Target, a YCII-related domain-containing protein from Streptomyces: MYQPIQTWSQRDRTVPRMLILELAFTADATPERLAARPAHRQRLTRLHAEGRLVAAGPFADDSGAVLIFDVDRPGLEEIMAADPYYGTPGVRVHGVREWTPLVGPARGA

Starting binder, a 64-residue minibinder: NPFDEAIHRRLTRGMSYAELEALLRELEEKHKNSETGKRIIALVREELASLPPSDDPPPDLRSF

Predicted complex (target, then binder):
Amino acid sequence: MYQPIQTWSQRDRTVPRMLILELAFTADATPERLAARPAHRQRLTRLHAEGRLVAAGPFADDSGAVLIFDVDRPGLEEIMAADPYYGTPGVRVHGVREWTPLVGPARGA
Amino acid sequence: NPFDEAIHRRLTRGMSYAELEALLRELEEKHKNSETGKRIIALVREELASLPPSDDPPPDLRSF
């Protein structure tokens, strides 16, 4: 039997585990997405100031976005549930991947 | 997936005057004939009428 995902929270207390959220957008922004975007950007700015969001931005062709969070999976679920942006038509979660930054911006600066 | 007026009313109440104006312009340009677009335009116009006018420049509203 394969180990459940929750055992990962006890593996490595000294190595940062970050989550990469990738979004995909439909070609035309929906009115719901446009209306939710200002509050979404305000939330991202706040999360960054708190140290919970490392970086976020769209791909150059606006087909999607990458967001890099310094939180665990329950923390990401809570963040996404609190922001109506992720549930608007035309926004799709492409994936969520665990990531360990070996080189990158300083934490806690 | 149905339009949630309570969520969108809360979203518009959280926006600055400049954000509401920029949103209204884009909705009227691209979504004025959509049923959801019309409903959101109405909420944005209602909120703009309730706020003092502002000369502040619009924020840089780059995608995402």
């Amino acid at each position: 039997m394969y180990q459940p995902i929750q055992t990962w929270s006890q593996r490595d207390r000294t190595v940062p585990r970050m989550l990469i959220l990738e979004l995909a957008f439909t070609a035309d922004a929906t009115p719901e997405r446009l209306a939710a975007r200002p509050a979404h950007r305000q939330r991202l700015t706040r999360l960054h100031a708190e140290g919970r969001l490392v970086a976020a931005g769209p791909f150059a062709d606006d087909s999607g976005a990458v967001l890099i969070f310094d939180v665990d999976r329950p923390g990401l679920e809570e963040i996404m549930a609190a922001d109506p942006y992720y549930g608007t038509p035309g926004v799709r979660v492409h994936g969520v991947r665990e990531w360990t930054p070996l080189v990158g911006p300083a934490r806690g600066a | 997936n149905p339009f949630d007026e309570a969520i969108h009313r809360r979203l518009t109440r959280g926006m600055s005057y400049a954000e509401l104006e920029a949103l209204l312009r884009e909705l009227e340009e691209k979504h004025k004939n959509s049923e959801t677009g019309k409903r959101i335009i109405a909420l944005v116009r209602e909120e703009l009428a309730s706020l003092p006018p502002s000369d502040d420049p619009p924020p840089d509203l780059r995608s995402f």

The binder's three helices face a largely helical stretch of the target, from Ala29 to Gln42, and nearby Pro84. Its C-terminal tail reaches a mostly nonpolar patch that includes target Phe25, Leu44, Leu67 and Tyr85. All structures and binding effects here are computed, not measured. Each trial makes substitutions in the reference, the best binder so far.

## Trial 1: Position 40

Problem: Would I40L bind better or worse than the reference?

Solution: Far worse, by prediction. Ile40, in the third helix, rests against target Pro31 and Ala35; with leucine, no reliable binding arrangement emerges. The two are equally large and nonpolar, so the position of the branch probably matters.

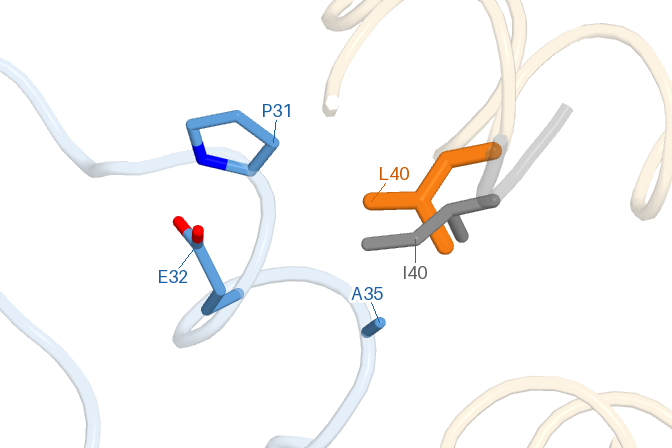
I40L near target Pro31, Glu32 and Ala35, with the old side chain gray, the new one orange and target residues blue. These views use one predicted model apiece and draw its polar contacts as dashes; the text goes by what most predictions agree on, which may be fewer bonds.

## Trial 2: Position 15

Problem: Is M15S worth considering?

Solution: Probably not; binding is predicted to fall. Met15, in a loop, covers target Ala35 and Pro38, whereas serine only grazes Pro38 and Gln42. Binder His8, Leu11 and Leu23 gain contacts, but these apparently cannot replace the long nonpolar side chain.

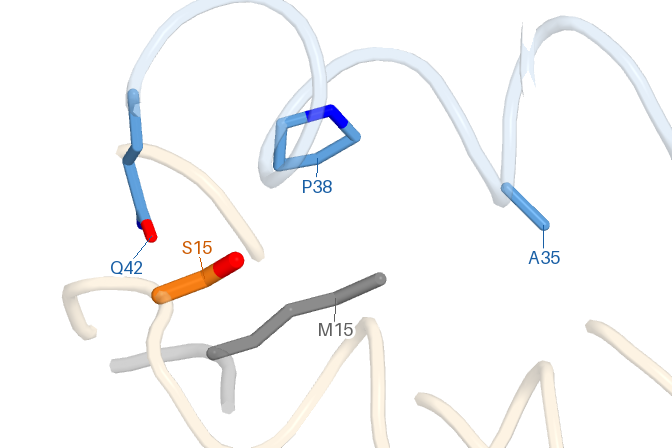
M15S beside target Ala35, Pro38 and Gln42.

## Trial 3: Positions 15 and 60

Problem: Do M15Y and D60Y together make a better binder?

Solution: No, a much poorer one is predicted, with no dependable pose. Met15 lies against target Ala35 and Pro38, while Asp60, in the tail, only brushes target Arg41. A rigid ring may fit badly in place of flexible methionine, but either substitution could be responsible.

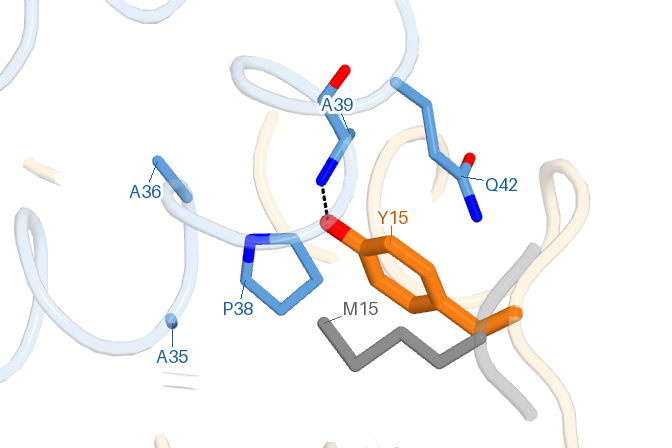
M15Y with target Ala35, Ala36, Pro38, Ala39 and Gln42.

## Trial 4: Position 62

Problem: Should R62I be a priority?

Solution: No; predicted binding falls. Arginine and isoleucine at this tail position both hydrogen-bond to target Arg41 through their backbone, so the contacts do not explain the loss.

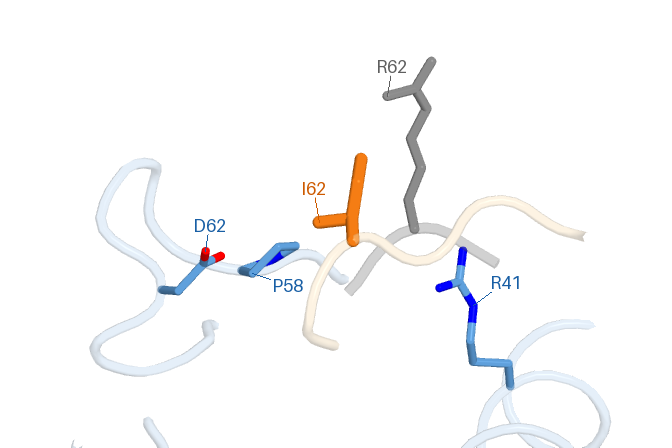
R62I near target Arg41, Pro58 and Asp62.

## Trial 5: Positions 60 and 63

Problem: Is the D60P, S63G variant worth synthesizing for tighter binding?

Solution: Likely yes; predicted binding improves, and it becomes the reference. Ser63 only skims target Arg37, Pro58 and Asp62, whereas Gly63 forms a backbone hydrogen bond with target Arg41. Pro60 loses aspartate's faint touch on Arg41. Glycine may let the tail bend while proline steadies it, but their effects cannot be separated.

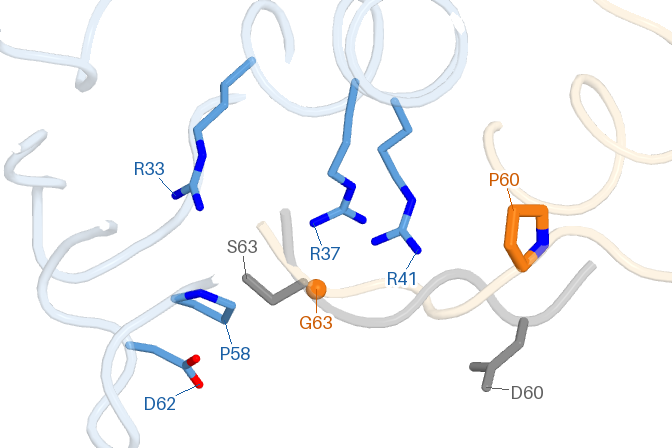
S63G and D60P with target Arg33, Arg37, Arg41, Pro58 and Asp62.

## Trial 6: Position 40

Problem: Does binding survive I40V intact?

Solution: No, it is predicted to weaken sharply. Ile40 now touches target Pro31, Glu32 and Ala35, and valine yields no trustworthy pose. Valine keeps the branch near the backbone but is a carbon shorter, suggesting that reach matters as well as shape.

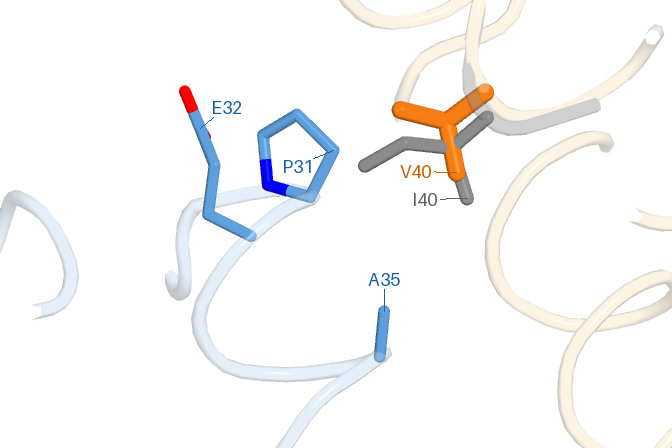
I40V laid onto the earlier design's pose, near target Pro31, Glu32 and Ala35.

## Trial 7: Position 63

Problem: Would G63Y bind better or worse than the reference?

Solution: Much worse, in the prediction. Gly63 hydrogen-bonds to target Arg41 through its backbone; with tyrosine, the complex cannot be modelled reliably. A large ring may crowd the target or prevent a bend that glycine allows.

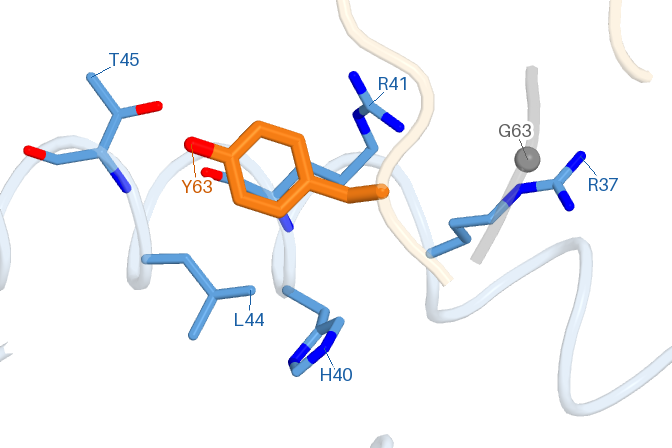
G63Y laid onto the earlier design's pose, near target Arg37, His40, Arg41, Leu44 and Thr45.

## Trial 8: Position 8

Problem: Is H8Y worth a try?

Solution: Probably, yes. A gain in binding is predicted, and this becomes the reference. His8, in the first helix, meets target Glu32; tyrosine also reaches Ala35, plausibly covering more nonpolar surface with its larger ring. Binder Phe3 picks up target Glu32 and Leu11 picks up Pro84, while Thr36 loses Pro31.

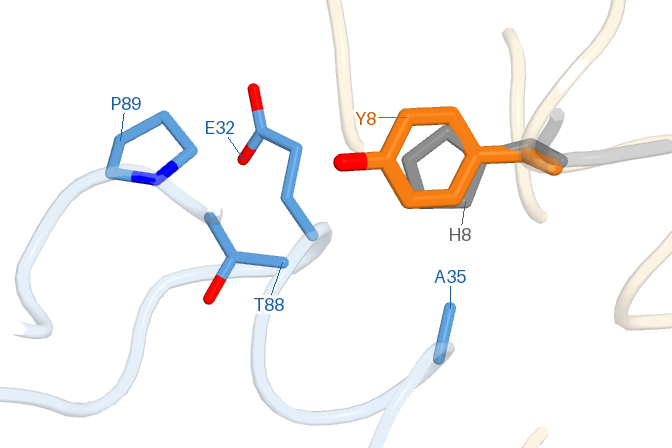
H8Y with target Glu32, Ala35, Thr88 and Pro89.

## Trial 9: Position 60

Problem: Is the P60R version a better binder than the reference?

Solution: No, they are predicted to be on par, so Pro60 stays. Proline scarcely reaches target Arg41, and arginine makes no lasting contact. Binder Phe64 loses target His40 without evident cost. Proline seems dispensable, hinting that Gly63 matters more in trial 5.

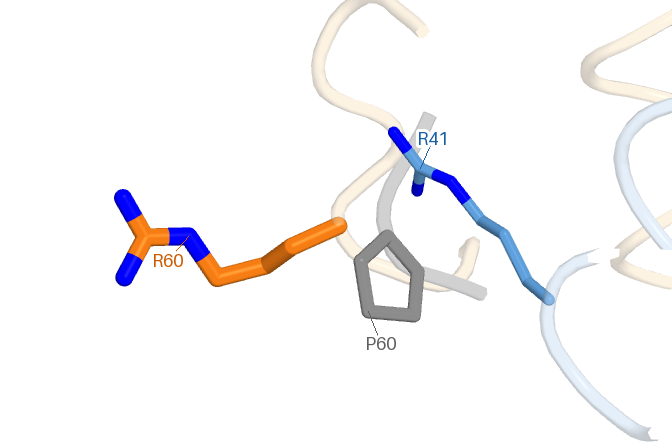
P60R near target Arg41.

## Trial 10: Position 11

Problem: Should L11G be prioritized?

Solution: No; predicted binding falls steeply. Leu11, in the first helix, bridges target Ala36 and Pro84, while glycine only brushes Ala35, Pro38 and Ala39. Binder Phe3 also loses target Glu32, and binder Met15 and Leu23 lose Ala35. Removing the side chain probably leaves a gap and loosens the helix.

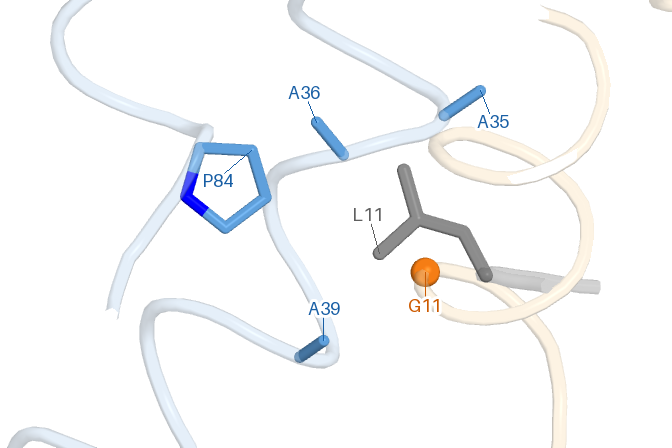
L11G with target Ala35, Ala36, Ala39 and Pro84.

## Trial 11: Positions 7 and 26

Problem: Is I7V with E26Y worth making for tighter binding?

Solution: No, it is expected to bind far worse, and no credible pose results. Ile7, in the first helix, contacts target Pro84; Glu26, in the second, contacts target Leu34. Valine shortens the reach, and tyrosine trades charge for bulk near target Arg37. Either could do the damage.

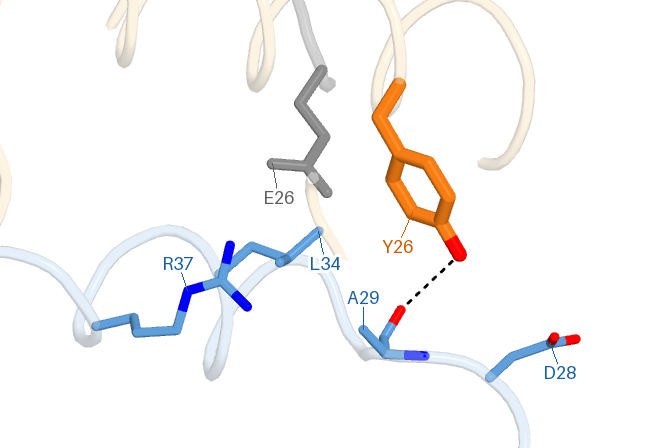
E26Y near target Asp28, Ala29, Leu34 and Arg37.

## Trial 12: Position 54

Problem: Does binding survive S54T intact?

Solution: Yes, predicted binding is about the same, and Ser54 stays. Neither residue at this loop position holds a contact with the target, so the extra methyl group probably has little to act on.

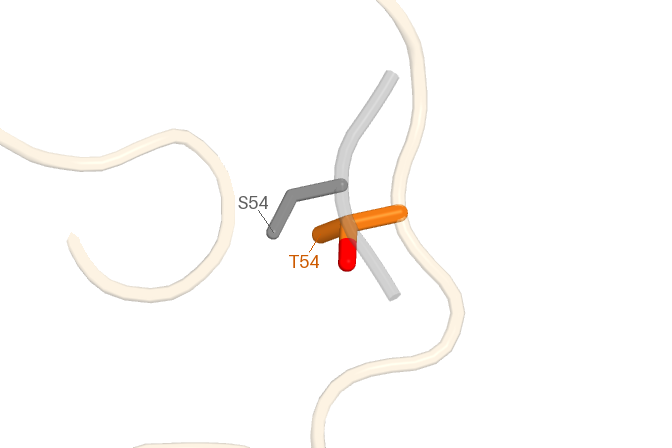
S54T, with no target residue close enough to draw.

## Trial 13: Position 62

Problem: Would R62W bind better or worse than the reference?

Solution: Neither; the prediction is about the same, so Arg62 stays. Tryptophan gives up the backbone hydrogen bond to target Arg41 and settles against target Leu44 and Ala56. Binder Glu26 also gains a salt bridge with target Arg37. The gains may simply offset the loss.

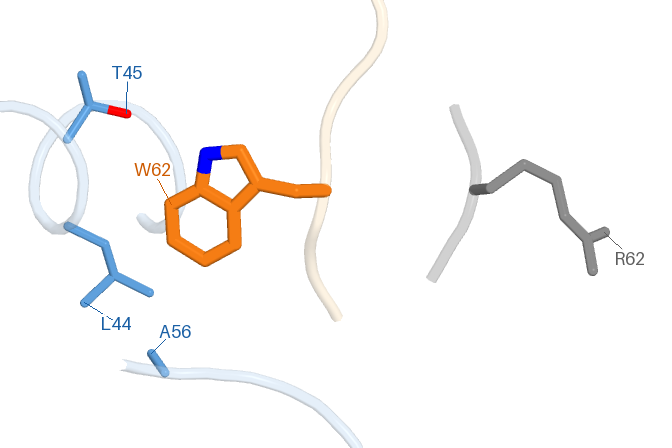
R62W with target Leu44, Thr45 and Ala56, the old binder laid onto the new pose.

## Trial 14: Positions 36 and 64

Problem: Are T36N and F64R worth trying together?

Solution: Probably not; a large drop in binding is predicted, and the pose shifts. In the third helix, Asn36 keeps threonine's hydrogen bond and packing with target Glu32. The terminal Phe64 nestles among target Phe25, His40, Leu44, Ala56, Gly57, Pro58, Ala65, Leu67 and Tyr85, its backbone hydrogen-bonding to Arg33 and Tyr85. Arg64 leaves this pocket, touching target Asp62 and making backbone hydrogen bonds to target Arg33 and Arg37. A charge suits such a greasy pocket poorly, making F64R the likelier cause, though it is not tested alone.

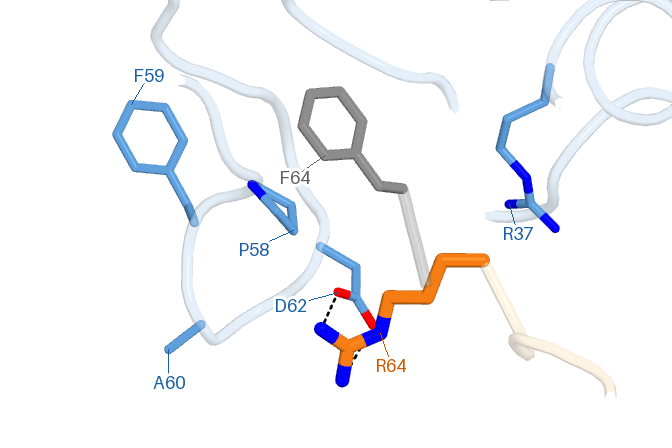
F64R with target Arg37, Pro58, Phe59, Ala60 and Asp62, the old binder laid onto the new pose.

## Trial 15: Position 40

Problem: Does I40Y make a better binder than the reference?

Solution: No, its predicted binding is far poorer. Tyrosine keeps isoleucine's contacts with target Pro31 and Glu32 and adds a hydrogen bond to Glu32, but loses Ala35. Binder Phe3 gains target Thr88, and Tyr8 gains packing and a hydrogen bond at target Pro31. However, binder Ile7 and Leu11 lose target Pro84, and Met15 loses Ala35. The ring seems to displace its neighbors; as with leucine and valine, the fit probably suffers.

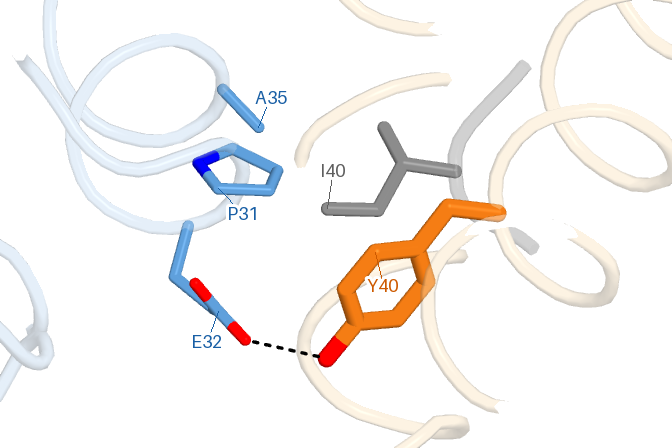
I40Y against target Pro31, Glu32 and Ala35.

## Trial 16: Positions 11 and 19

Problem: Should L11V with E19R be a priority?

Solution: No; predicted binding drops sharply, with no convincing pose. Leu11 spans target Ala36 and Pro84, while Glu19, in the second helix, only grazes target Pro38. Valine may be too short, in keeping with L11G, but arginine could also be repelled by the target's nearby arginines. The causes remain entangled.

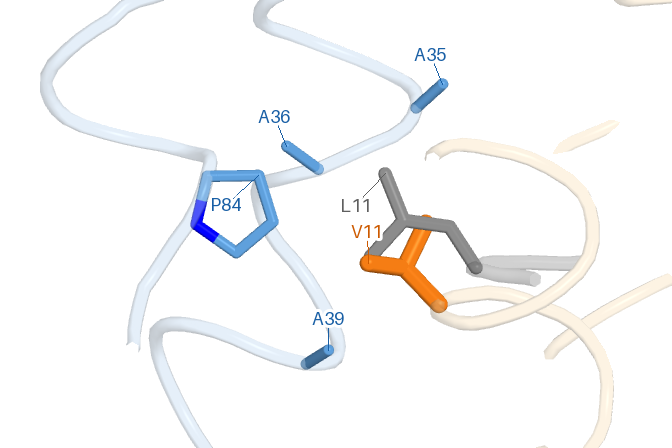
L11V near target Ala35, Ala36, Ala39 and Pro84.

## Trial 17: Positions 37 and 64

Problem: Is the G37V, F64Y variant worth synthesizing for tighter binding?

Solution: No, it is predicted to bind much worse and finds no reliable pose. Gly37, in the third helix, lightly touches target Pro31, and valine may not fit there. Tyrosine would add a hydroxyl to the largely nonpolar pocket that holds Phe64. Neither explanation is tested separately.

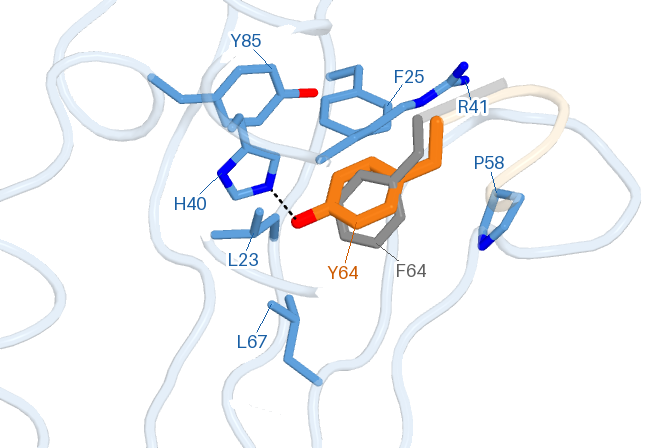
F64Y among target Leu23, Phe25, His40, Arg41, Pro58, Leu67 and Tyr85.

## Trial 18: Positions 8 and 62

Problem: Does binding survive Y8H with R62Y?

Solution: No, predicted binding weakens greatly. His8 keeps target Glu32 but loses Ala35, while Tyr62 leans on target Arg41 in place of the backbone hydrogen bond. Binder Glu26 gains a salt bridge to target Arg37, and Thr36 regains target Pro31. Undoing trial 8 probably contributes, but the share due to R62Y is unknown.

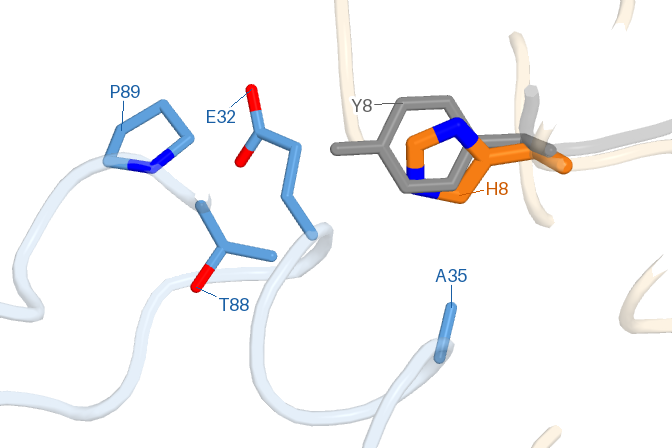
Y8H with target Glu32, Ala35, Thr88 and Pro89.

## Trial 19: Position 31

Problem: Would H31N bind better or worse than the reference?

Solution: Neither; predicted binding is similar, so His31 stays. In this loop, asparagine keeps histidine's hydrogen bond to the backbone of target Ala29 and its contact with Pro31, but loses Thr30. Binder Glu26 gains a salt bridge to target Arg37. The hydrogen bond may matter more than the ring.

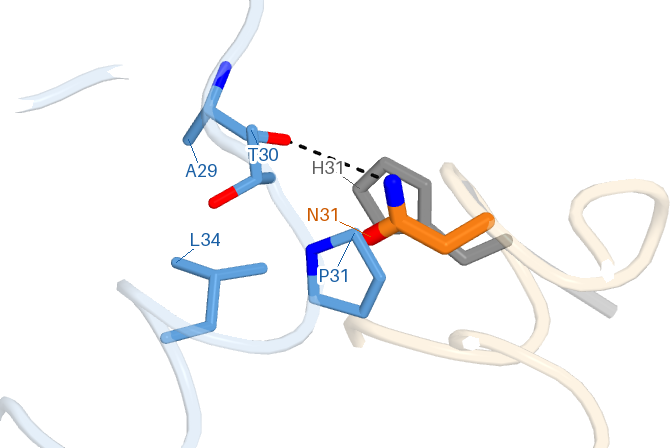
H31N near target Ala29, Thr30, Pro31 and Leu34.

## What the target wants

The best design carries H8Y, D60P and S63G and is predicted to bind far better than the start: NPFDEAIYRRLTRGMSYAELEALLRELEEKHKNSETGKRIIALVREELASLPPSDDPPPPLRGF

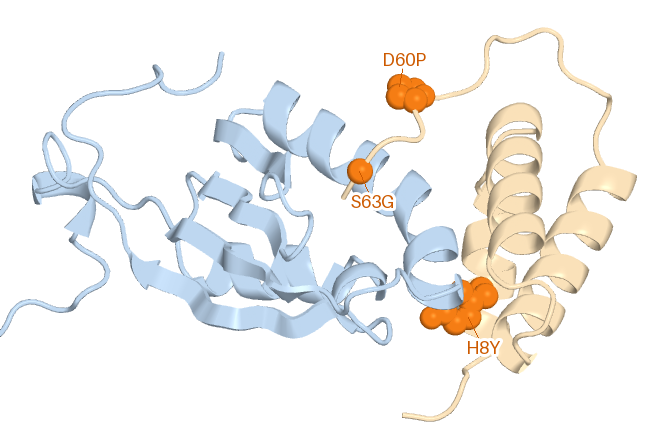
The final complex, with the target pale blue, the binder pale orange and side chains that differ from the start as orange spheres.

The predictions favor closely fitted nonpolar side chains around target Pro31, Ala35, Ala36, Pro38 and Pro84. On the binder, that means isoleucine at 40, tyrosine at 8, leucine at 11 and methionine at 15. Ile7, Leu23 and Leu27 complete this surface, though none is tested alone. At its edge, histidine or asparagine at 31 can hydrogen-bond to target Ala29.

In the tail, the predictions favor Gly63, whose backbone can approach target Arg41, and Phe64 in the pocket around target Phe25, Leu67 and Tyr85, although the evidence for Phe64 rests on contacts and paired substitutions. Positions 54 and 60 tolerate the single changes tried, and 62 accepts tryptophan but fares worse with isoleucine.

They disfavor reshaping position 40, stripping the nonpolar side chains from 11 or 15, and adding a bulky ring at 63. An extra hydrogen bond or salt bridge does not by itself improve predicted binding when packing is lost elsewhere.